The target was an HNH endonuclease signature motif containing protein from Escherichia coli.

Target sequence: MLTQEELKRVLRYNHETGIFIWIKSVAKRIAVGDVAGNLDPAGYIRIRYKGCLYRAHTLAWLYHYGEFPCMDVDHIDCNKTNNPIANLRLATKHENAT

Starting nanobody, numbered sequentially along the chain: QVQLVESGGGLVQAGGSLRLSCAASERTSSIKTMGWFRQAPGKEREFVAAILLNIGKTDYADSVKGRFTISRDNNKNTISLQMNSLKPEDTAVYYCAAADRSSLDRSPEYFEHWGQGTQVTVSS

Predicted complex (target, then binder):
């Protein structure tokens, strides 16, 4: 299970921009300093690490709070790529249905 | 070699709009950032706008924020710059630029590939 400690060893998160950058070269095509992630078909940003795909907003939660979220993470402004921690909140499945 | 081709420049009256386009050659998929710089006579080349192709994040110079919009085509090898509310001080040669790095660095030194430029002239 990916921990906050391991996450902070490979990525740096800017809480104001919501952007992750690589601080270690974890693959051949990744240079230190590159912005991490790719858009998925649903419009979220996903970051691949050690064979797993993580949504960037979930990693922002882990990075900031130290644990994976216990429920879905929602974007307050409804912008799926806007991942500053201040724009993220926990939401029930009922709230996410909108 | 990546080749960048700009289009859409021209003469427009103040308050008007123009849309610039830039197409990158399909010879390489190494491009991770695309953007626009501009240069007026006697001035240094300045950053206008950029988009990170992997995550769609945009960045704008303060002088154009709210008036200019950078966007990418779904095919990811073409970007556009919508320029609204144009002012005479926007007059310049506009250059498309591309980088093999994914970075929010605005310095021209981080961009490896450049177009020939397209003239934008805004009359008062």
């Amino acid at each position: 299970m990916l921990t906050q400690e391991e996450l902070k060893r490979v990525l740096r998160y800017n809480h104001e921009t919501g952007i992750f950058i690589w601080i270690k070269s974890v693959a051949k095509r990744i240079a230190v300093g590159d912005v991490a992630g790719n858009l998925d078909p649903a419009g979220y940003i996903r970051i691949r690490y050690k064979g797993c795909l993580y949504r960037a907003h979930t990693l922002a939660w882990l990075y900031h709070y130290g644990e994976f979220p216990c429920m879905d993470v929602d974007h307050i402004d409804c912008n799926k790529t806007n991942n500053p921690i201040a724009n993220l909140r926990l939401a029930t499945k009922h709230e996410n249905a909108t | 070699q990546v080749q960048l081709v700009e289009s859409g420049g021209g003469l427009v009256q103040a308050g008007g709009s123009l849309r610039l386009s830039c197409a990158a050659s399909e010879r390489t998929s190494s491009i991770k950032t695309m953007g626009w710089f501009r240069q007026a006579p006697g001035k240094e080349r300045e950053f206008v706008a950029a988009i990170l192709l992997n995550i769609g994040k945009t960045d704008y110079a303060d002088s154009v924020k709210g008036r200019f919009t950078i966007s990418r085509d779904n095919n990811k090898n073409t970007i556009s710059l919508q320029m609204n509310s144009l002012k005479p001080e926007d007059t310049a040669v506009y250059y498309c630029a591309a980088a093999d790095r994914s970075s929010l660095d605005r310095s021209p030194e981080y961009f490896e590939h450049w177009g020939q430029g397209t003239q934008v002239t805004v009359s008062s």

All structures and binding effects described here were computed, not measured.

The first candidate changed the binder's Asn54 to Tyr, Arg101 to Lys and Ser102 to Pro. Asn54, in CDR2, had hydrogen-bonded to the backbone of target Val35, Gly37 and Leu39. In CDR3, Arg101 had engaged target Ala31, Val32 and Asp34, while Ser102 lay against Val35, bonded backbone to backbone. Predicted binding was greatly reduced, and the starting design remained the reference. No reliable pose emerged. Proline lacks a backbone NH, which may have mattered, but no substitution could be singled out.

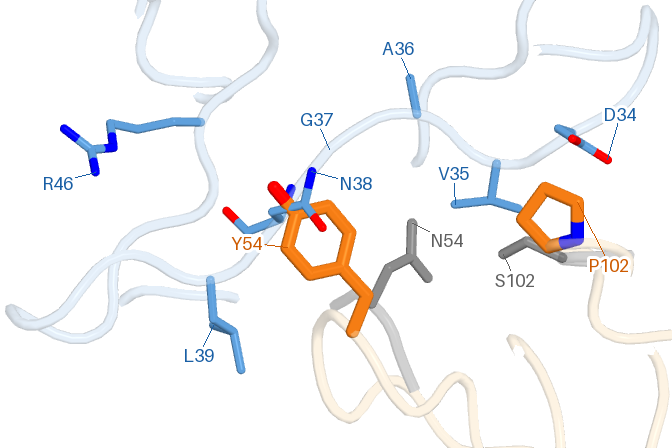
Asn54 to Tyr and Ser102 to Pro overlaid on the reference pose near target Val35 and Gly37, with old side chains gray, new ones orange and target residues blue. Only one of the repeated predictions is pictured each time, with dashes for its possible hydrogen bonds; only those that persist from model to model count as bonds in the text.

Lys57 to Tyr replaced a CDR2 residue resting on target Ile19. This candidate ranked better and became the reference. Tyrosine covered both Thr17 and Ile19, and its ring probably suited that surface more than a flexible, charged chain. The gain came despite binder Lys32 losing its bonds to target Arg29 and Asp34.

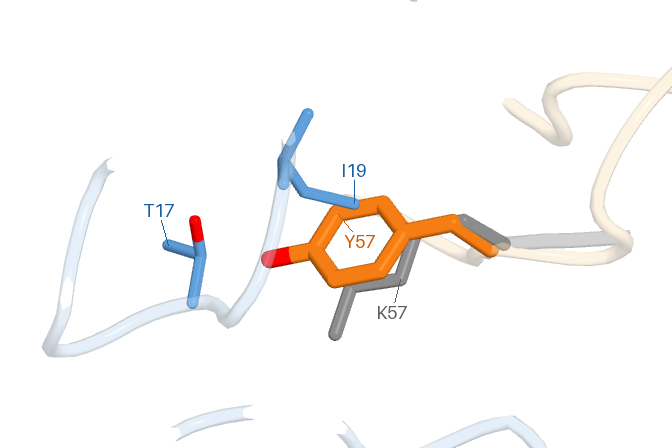
Lys57 to Tyr beside target Thr17 and Ile19.

Gly56 to Val, Ser102 to Phe and Leu104 to Ile came together. Gly56 had grazed target Leu39, Ser102 had bonded to Val35, and Leu104, in CDR3, had rested on Ile19. Predicted binding was sharply reduced. Phe102 kept the backbone bond and leaned on Val35, but Val56 made no lasting contact and Ile104 only brushed Val35. Losing leucine's reach to Ile19 may have contributed.

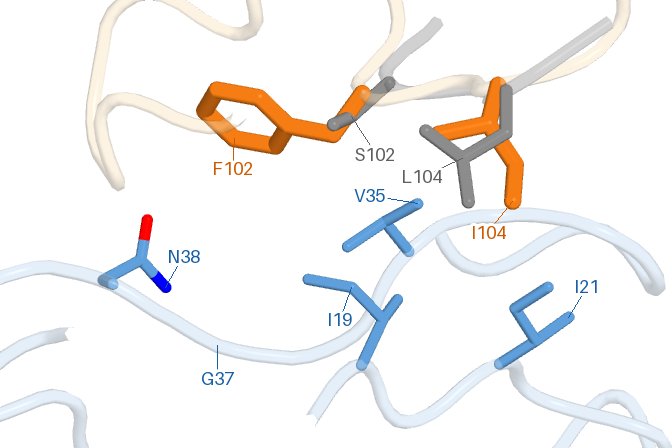
Ser102 to Phe and Leu104 to Ile near target Ile19 and Val35.

Another candidate combined Tyr57 to Glu, Arg101 to Asp and Ser102 to Arg, at positions contacting target Thr17 and Ile19, Asp34, and Val35, respectively. It ranked far worse, and its placement on the target was uncertain. Putting an acid where a salt bridge to Asp34 had been was one plausible cause.

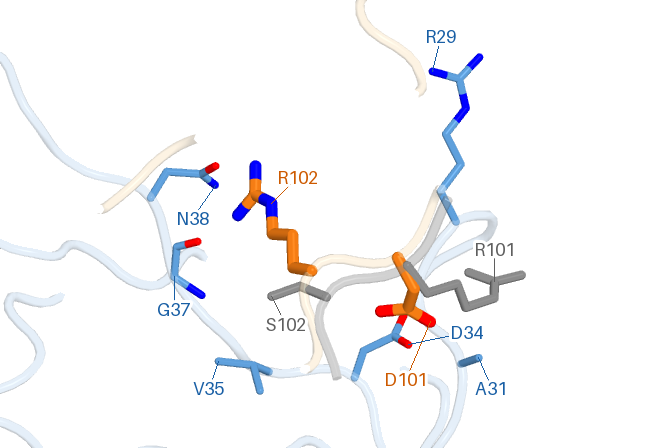
Arg101 to Asp and Ser102 to Arg overlaid on the reference pose near target Asp34 and Val35.

Ser103 to Arg altered a CDR3 residue that only skimmed target Gly33 and Val35. Predicted binding improved, making this the reference. The arginine lay along Gly33 and formed a salt bridge with Asp34, while binder Ile55 gained contact with target Ile19. Length and positive charge apparently let it reach an acid that serine could not.

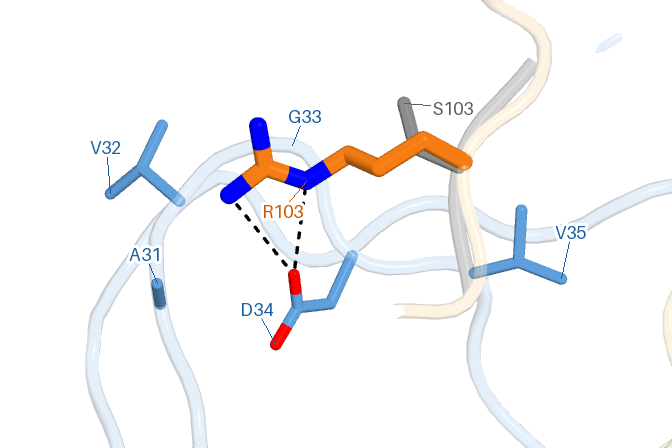
Ser103 to Arg beside target Gly33 and Asp34.

Ile55 to Val, Tyr57 to Phe and Ser102 to Thr were tried jointly. Ile55, in CDR2, had nestled among target Ile19, Val35, Gly37 and Ile45, with Tyr57 on Thr17 and Ile19, and Ser102 bonded to Val35. The candidate ranked much worse. Val55 retained only Gly37 and Ile45, Phe57 left Thr17 for Val35 and Ile45, and Thr102 added a bond to Val35. Binder Asn54 lost its bond to Val35, and Leu104 left Ile19. Together, these conservative substitutions seemed to disturb a close fit.

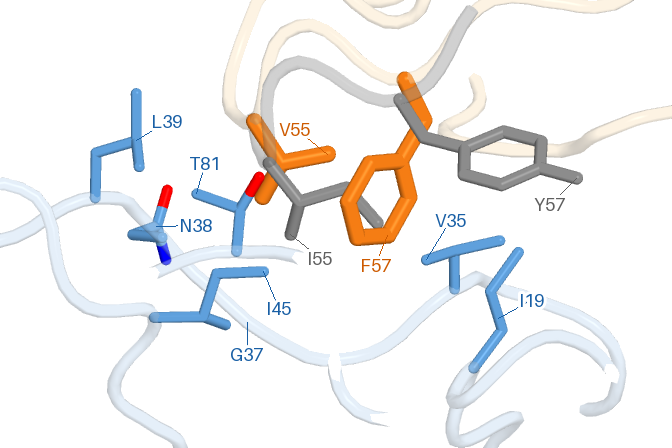
Ile55 to Val and Tyr57 to Phe near target Ile19, Val35 and Ile45.

Asn54 to Asp changed the residue bonded to the backbone of target Val35, Gly37 and Leu39. Predicted binding was reduced. Only the main-chain bond to Leu39 survived, and binder Ile55 slipped off Ile19 and Val35. Aspartate has asparagine's shape but no side-chain NH, so hydrogen-bond donation was probably what this site needed.

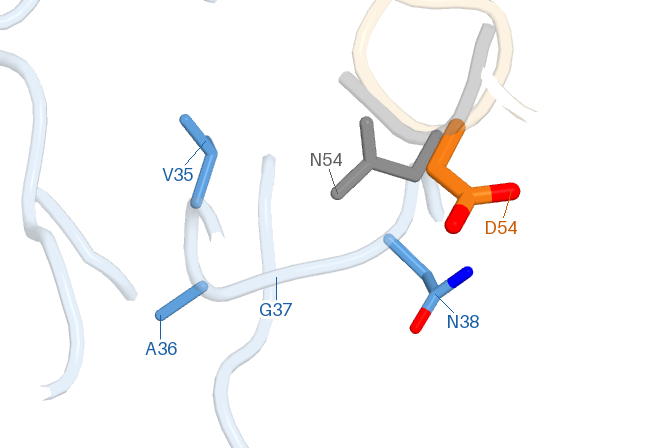
Asn54 to Asp beside target Val35 and Gly37.

Ile55 to Asp, Arg101 to Ser and Arg103 to Glu replaced the isoleucine on the target's Ile19, Val35, Gly37 and Ile45, along with both arginines paired with Asp34. The ranking was far worse, and no dependable pose was found. A charge on a nonpolar patch and an acid facing Asp34 were both likely liabilities.

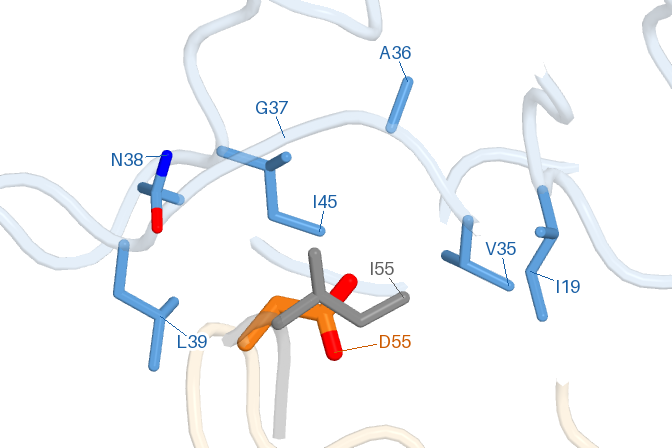
Ile55 to Asp overlaid on the reference pose near target Ile19, Val35 and Ile45.

Arg101 to Tyr, on its own, changed a salt-bridge partner of target Asp34. Predicted binding was greatly reduced. Tyrosine scarcely reached the acid, suggesting that charge mattered here and that Arg103 could not compensate.

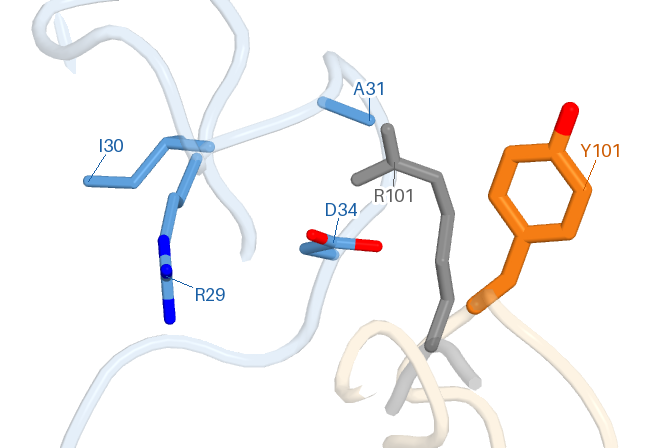
Arg101 to Tyr near target Arg29 and Asp34.

Gly56 to Asn, Ser102 to Ala and Arg106 to Trp formed the next candidate. Gly56 had grazed target Leu39, Ser102 had bonded to Val35, and Arg106, in CDR3, had no regular partner. It ranked better and took over as the reference. Asn56 settled against Leu39, Ala102 kept the backbone bond, Trp106 made no stable contact, and binder Leu104 gained Val35. The added packing may have helped, though credit could not be divided among the substitutions.

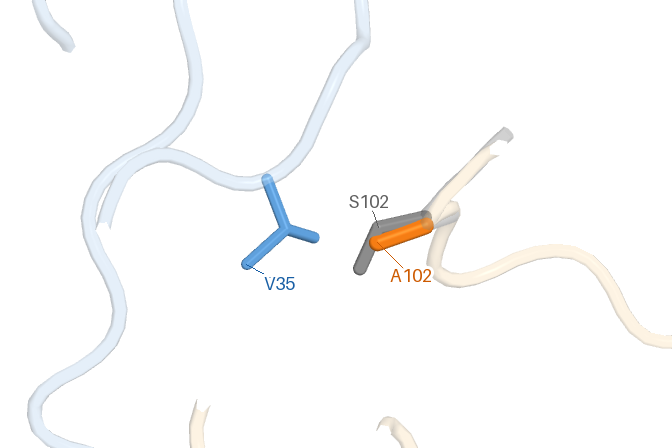
Ser102 to Ala beside target Val35.

Leu52 to Tyr replaced a CDR2 side chain lying on target Val35. Predicted binding was reduced. Tyrosine found no consistent contact, and binder Leu104 shifted from target Ile19 to Ile21. Small gains by binder Tyr57 and Ala102 did not compensate. The ring was perhaps too bulky for leucine's place.

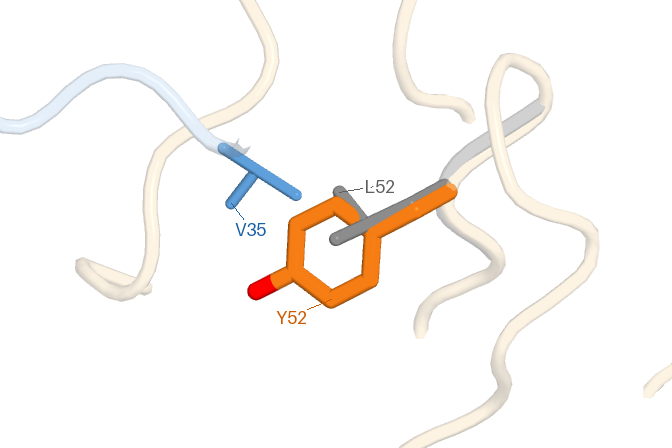
Leu52 to Tyr beside target Val35.

Asn54 to Ala returned to the residue bonded to target Val35, Gly37 and Leu39. This candidate ranked worse. Alanine touched Asn38 and kept the main-chain bond to Leu39, but the other bonds vanished, and binder Ile55 again left Ile19 and Val35. As with aspartate, this suggested that the amide helped seat its neighbor.

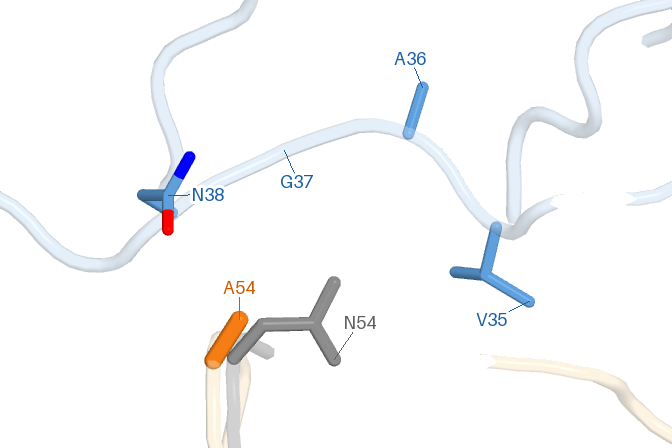
Asn54 to Ala near target Gly37 and Asn38.

Glu112 to Asp shortened a CDR3 residue with no persistent target contact. Predicted binding was essentially unchanged, and the reference stood. Aspartate also made no lasting contact, so its length presumably mattered little.

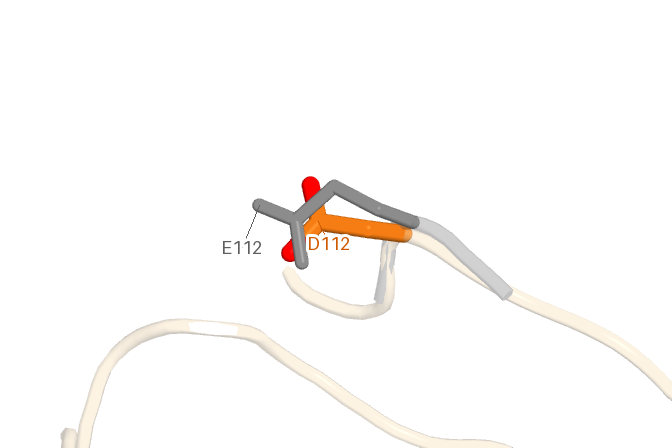
Glu112 to Asp, with no target residue near enough to draw.

Ile55 to Met changed the side chain lodged among target Ile19, Val35, Gly37 and Ile45. The candidate ranked far worse. Methionine kept these contacts except Ile19, while binder Asn54 traded its bond to Val35 for one to Asn38. Hydrophobicity alone seemed insufficient, and with the valine and aspartate candidates also poor, isoleucine's particular size and branching probably counted.

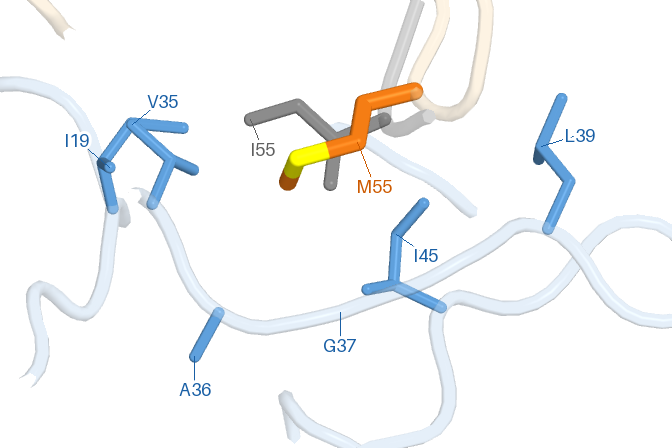
Ile55 to Met among target Ile19, Val35 and Ile45.

Asn54 to Leu, Asn56 to Ala and Arg103 to Tyr were combined. The old residues had bonded to the target backbone, rested on Leu39 and paired with Asp34, respectively. Predicted binding was heavily reduced. Leu54 touched Asn38 but kept only the bond to Leu39, Ala56 hardly met Leu39, and Tyr103 lay on Gly33 without a salt bridge. The new packing apparently could not replace the lost polar bonds.

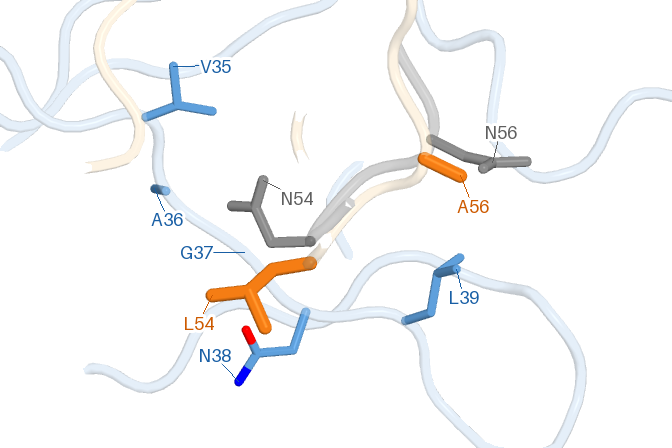
Asn54 to Leu and Asn56 to Ala near target Asn38 and Leu39.

Ala102 to Val enlarged a residue whose backbone bonded to target Val35. It ranked worse. Valine kept that bond and pressed against Asp34 and Val35, but binder Ile55 lost target Ile19. Extra bulk may have nudged the binder out of position, consistent with every candidate that put something larger than serine here.

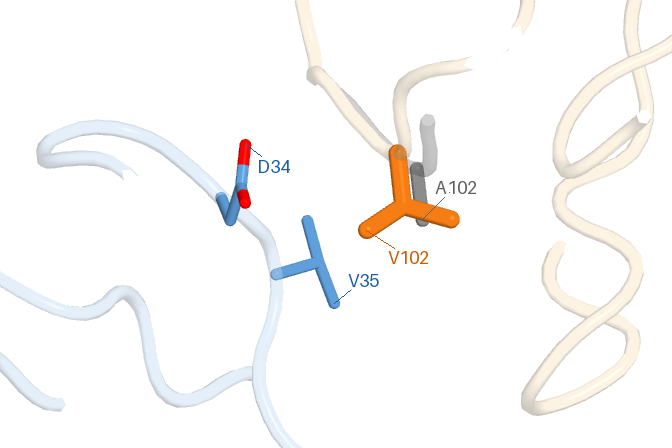
Ala102 to Val beside target Asp34 and Val35.

Ile31 to Ser changed a CDR1 residue without a regular target partner. The ranking was about the same, so the reference was kept. Serine made no firm contact either, which likely explained the indifference.

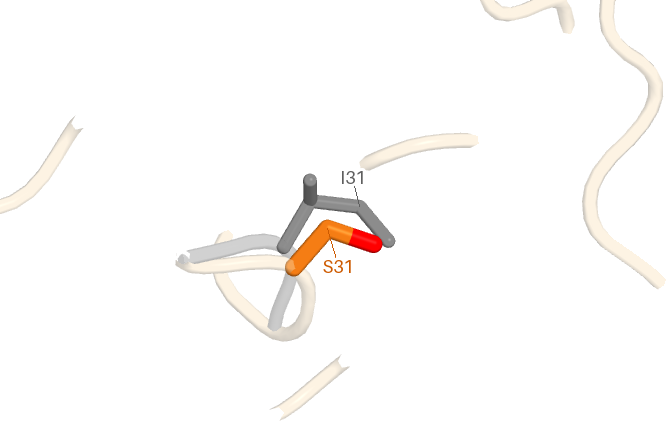
Ile31 to Ser, with no target residue within drawing range.

The best design overall carried Gly56 to Asn, Lys57 to Tyr, Ser102 to Ala, Ser103 to Arg and Arg106 to Trp. It ranked far better than the start, with a confidently predicted interface.

Final sequence: QVQLVESGGGLVQAGGSLRLSCAASERTSSIKTMGWFRQAPGKEREFVAAILLNINYTDYADSVKGRFTISRDNNKNTISLQMNSLKPEDTAVYYCAAADRARLDWSPEYFEHWGQGTQVTVSS

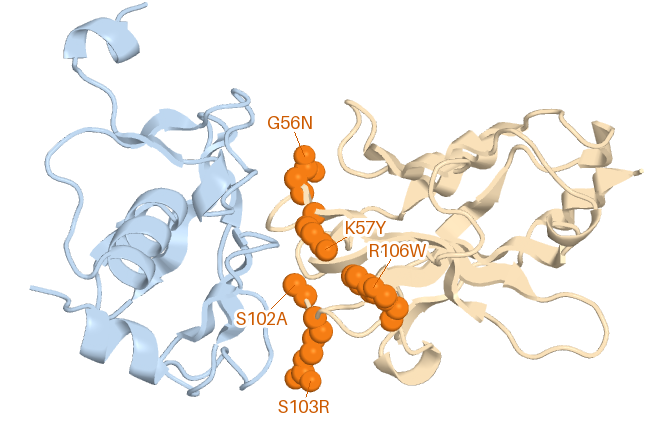
The final complex, with the target pale blue, the binder pale orange and side chains differing from the start as orange spheres.

The predictions favored a binder that used CDR2 and CDR3 to grip the target from Asp34 to Leu39, together with nearby Ile19 and Ile45. They favored asparagine at binder position 54 to bond to exposed backbone, isoleucine at 55 to fit the nonpolar patch, and arginines at 101 and 103 to pair with Asp34. Around these, Leu52 covered target Val35, Tyr57 covered Ile19, and Leu104 touched both. A small residue at 102 suited the backbone bond to Val35. Asn56 and Trp106 were supported only as part of a combination, and positions 31 and 112 tolerated the substitutions tried.

The predictions argued against removing the amide at 54, reshaping the side chain at 55, adding bulk at 52 or 102, and replacing the positive charges facing Asp34.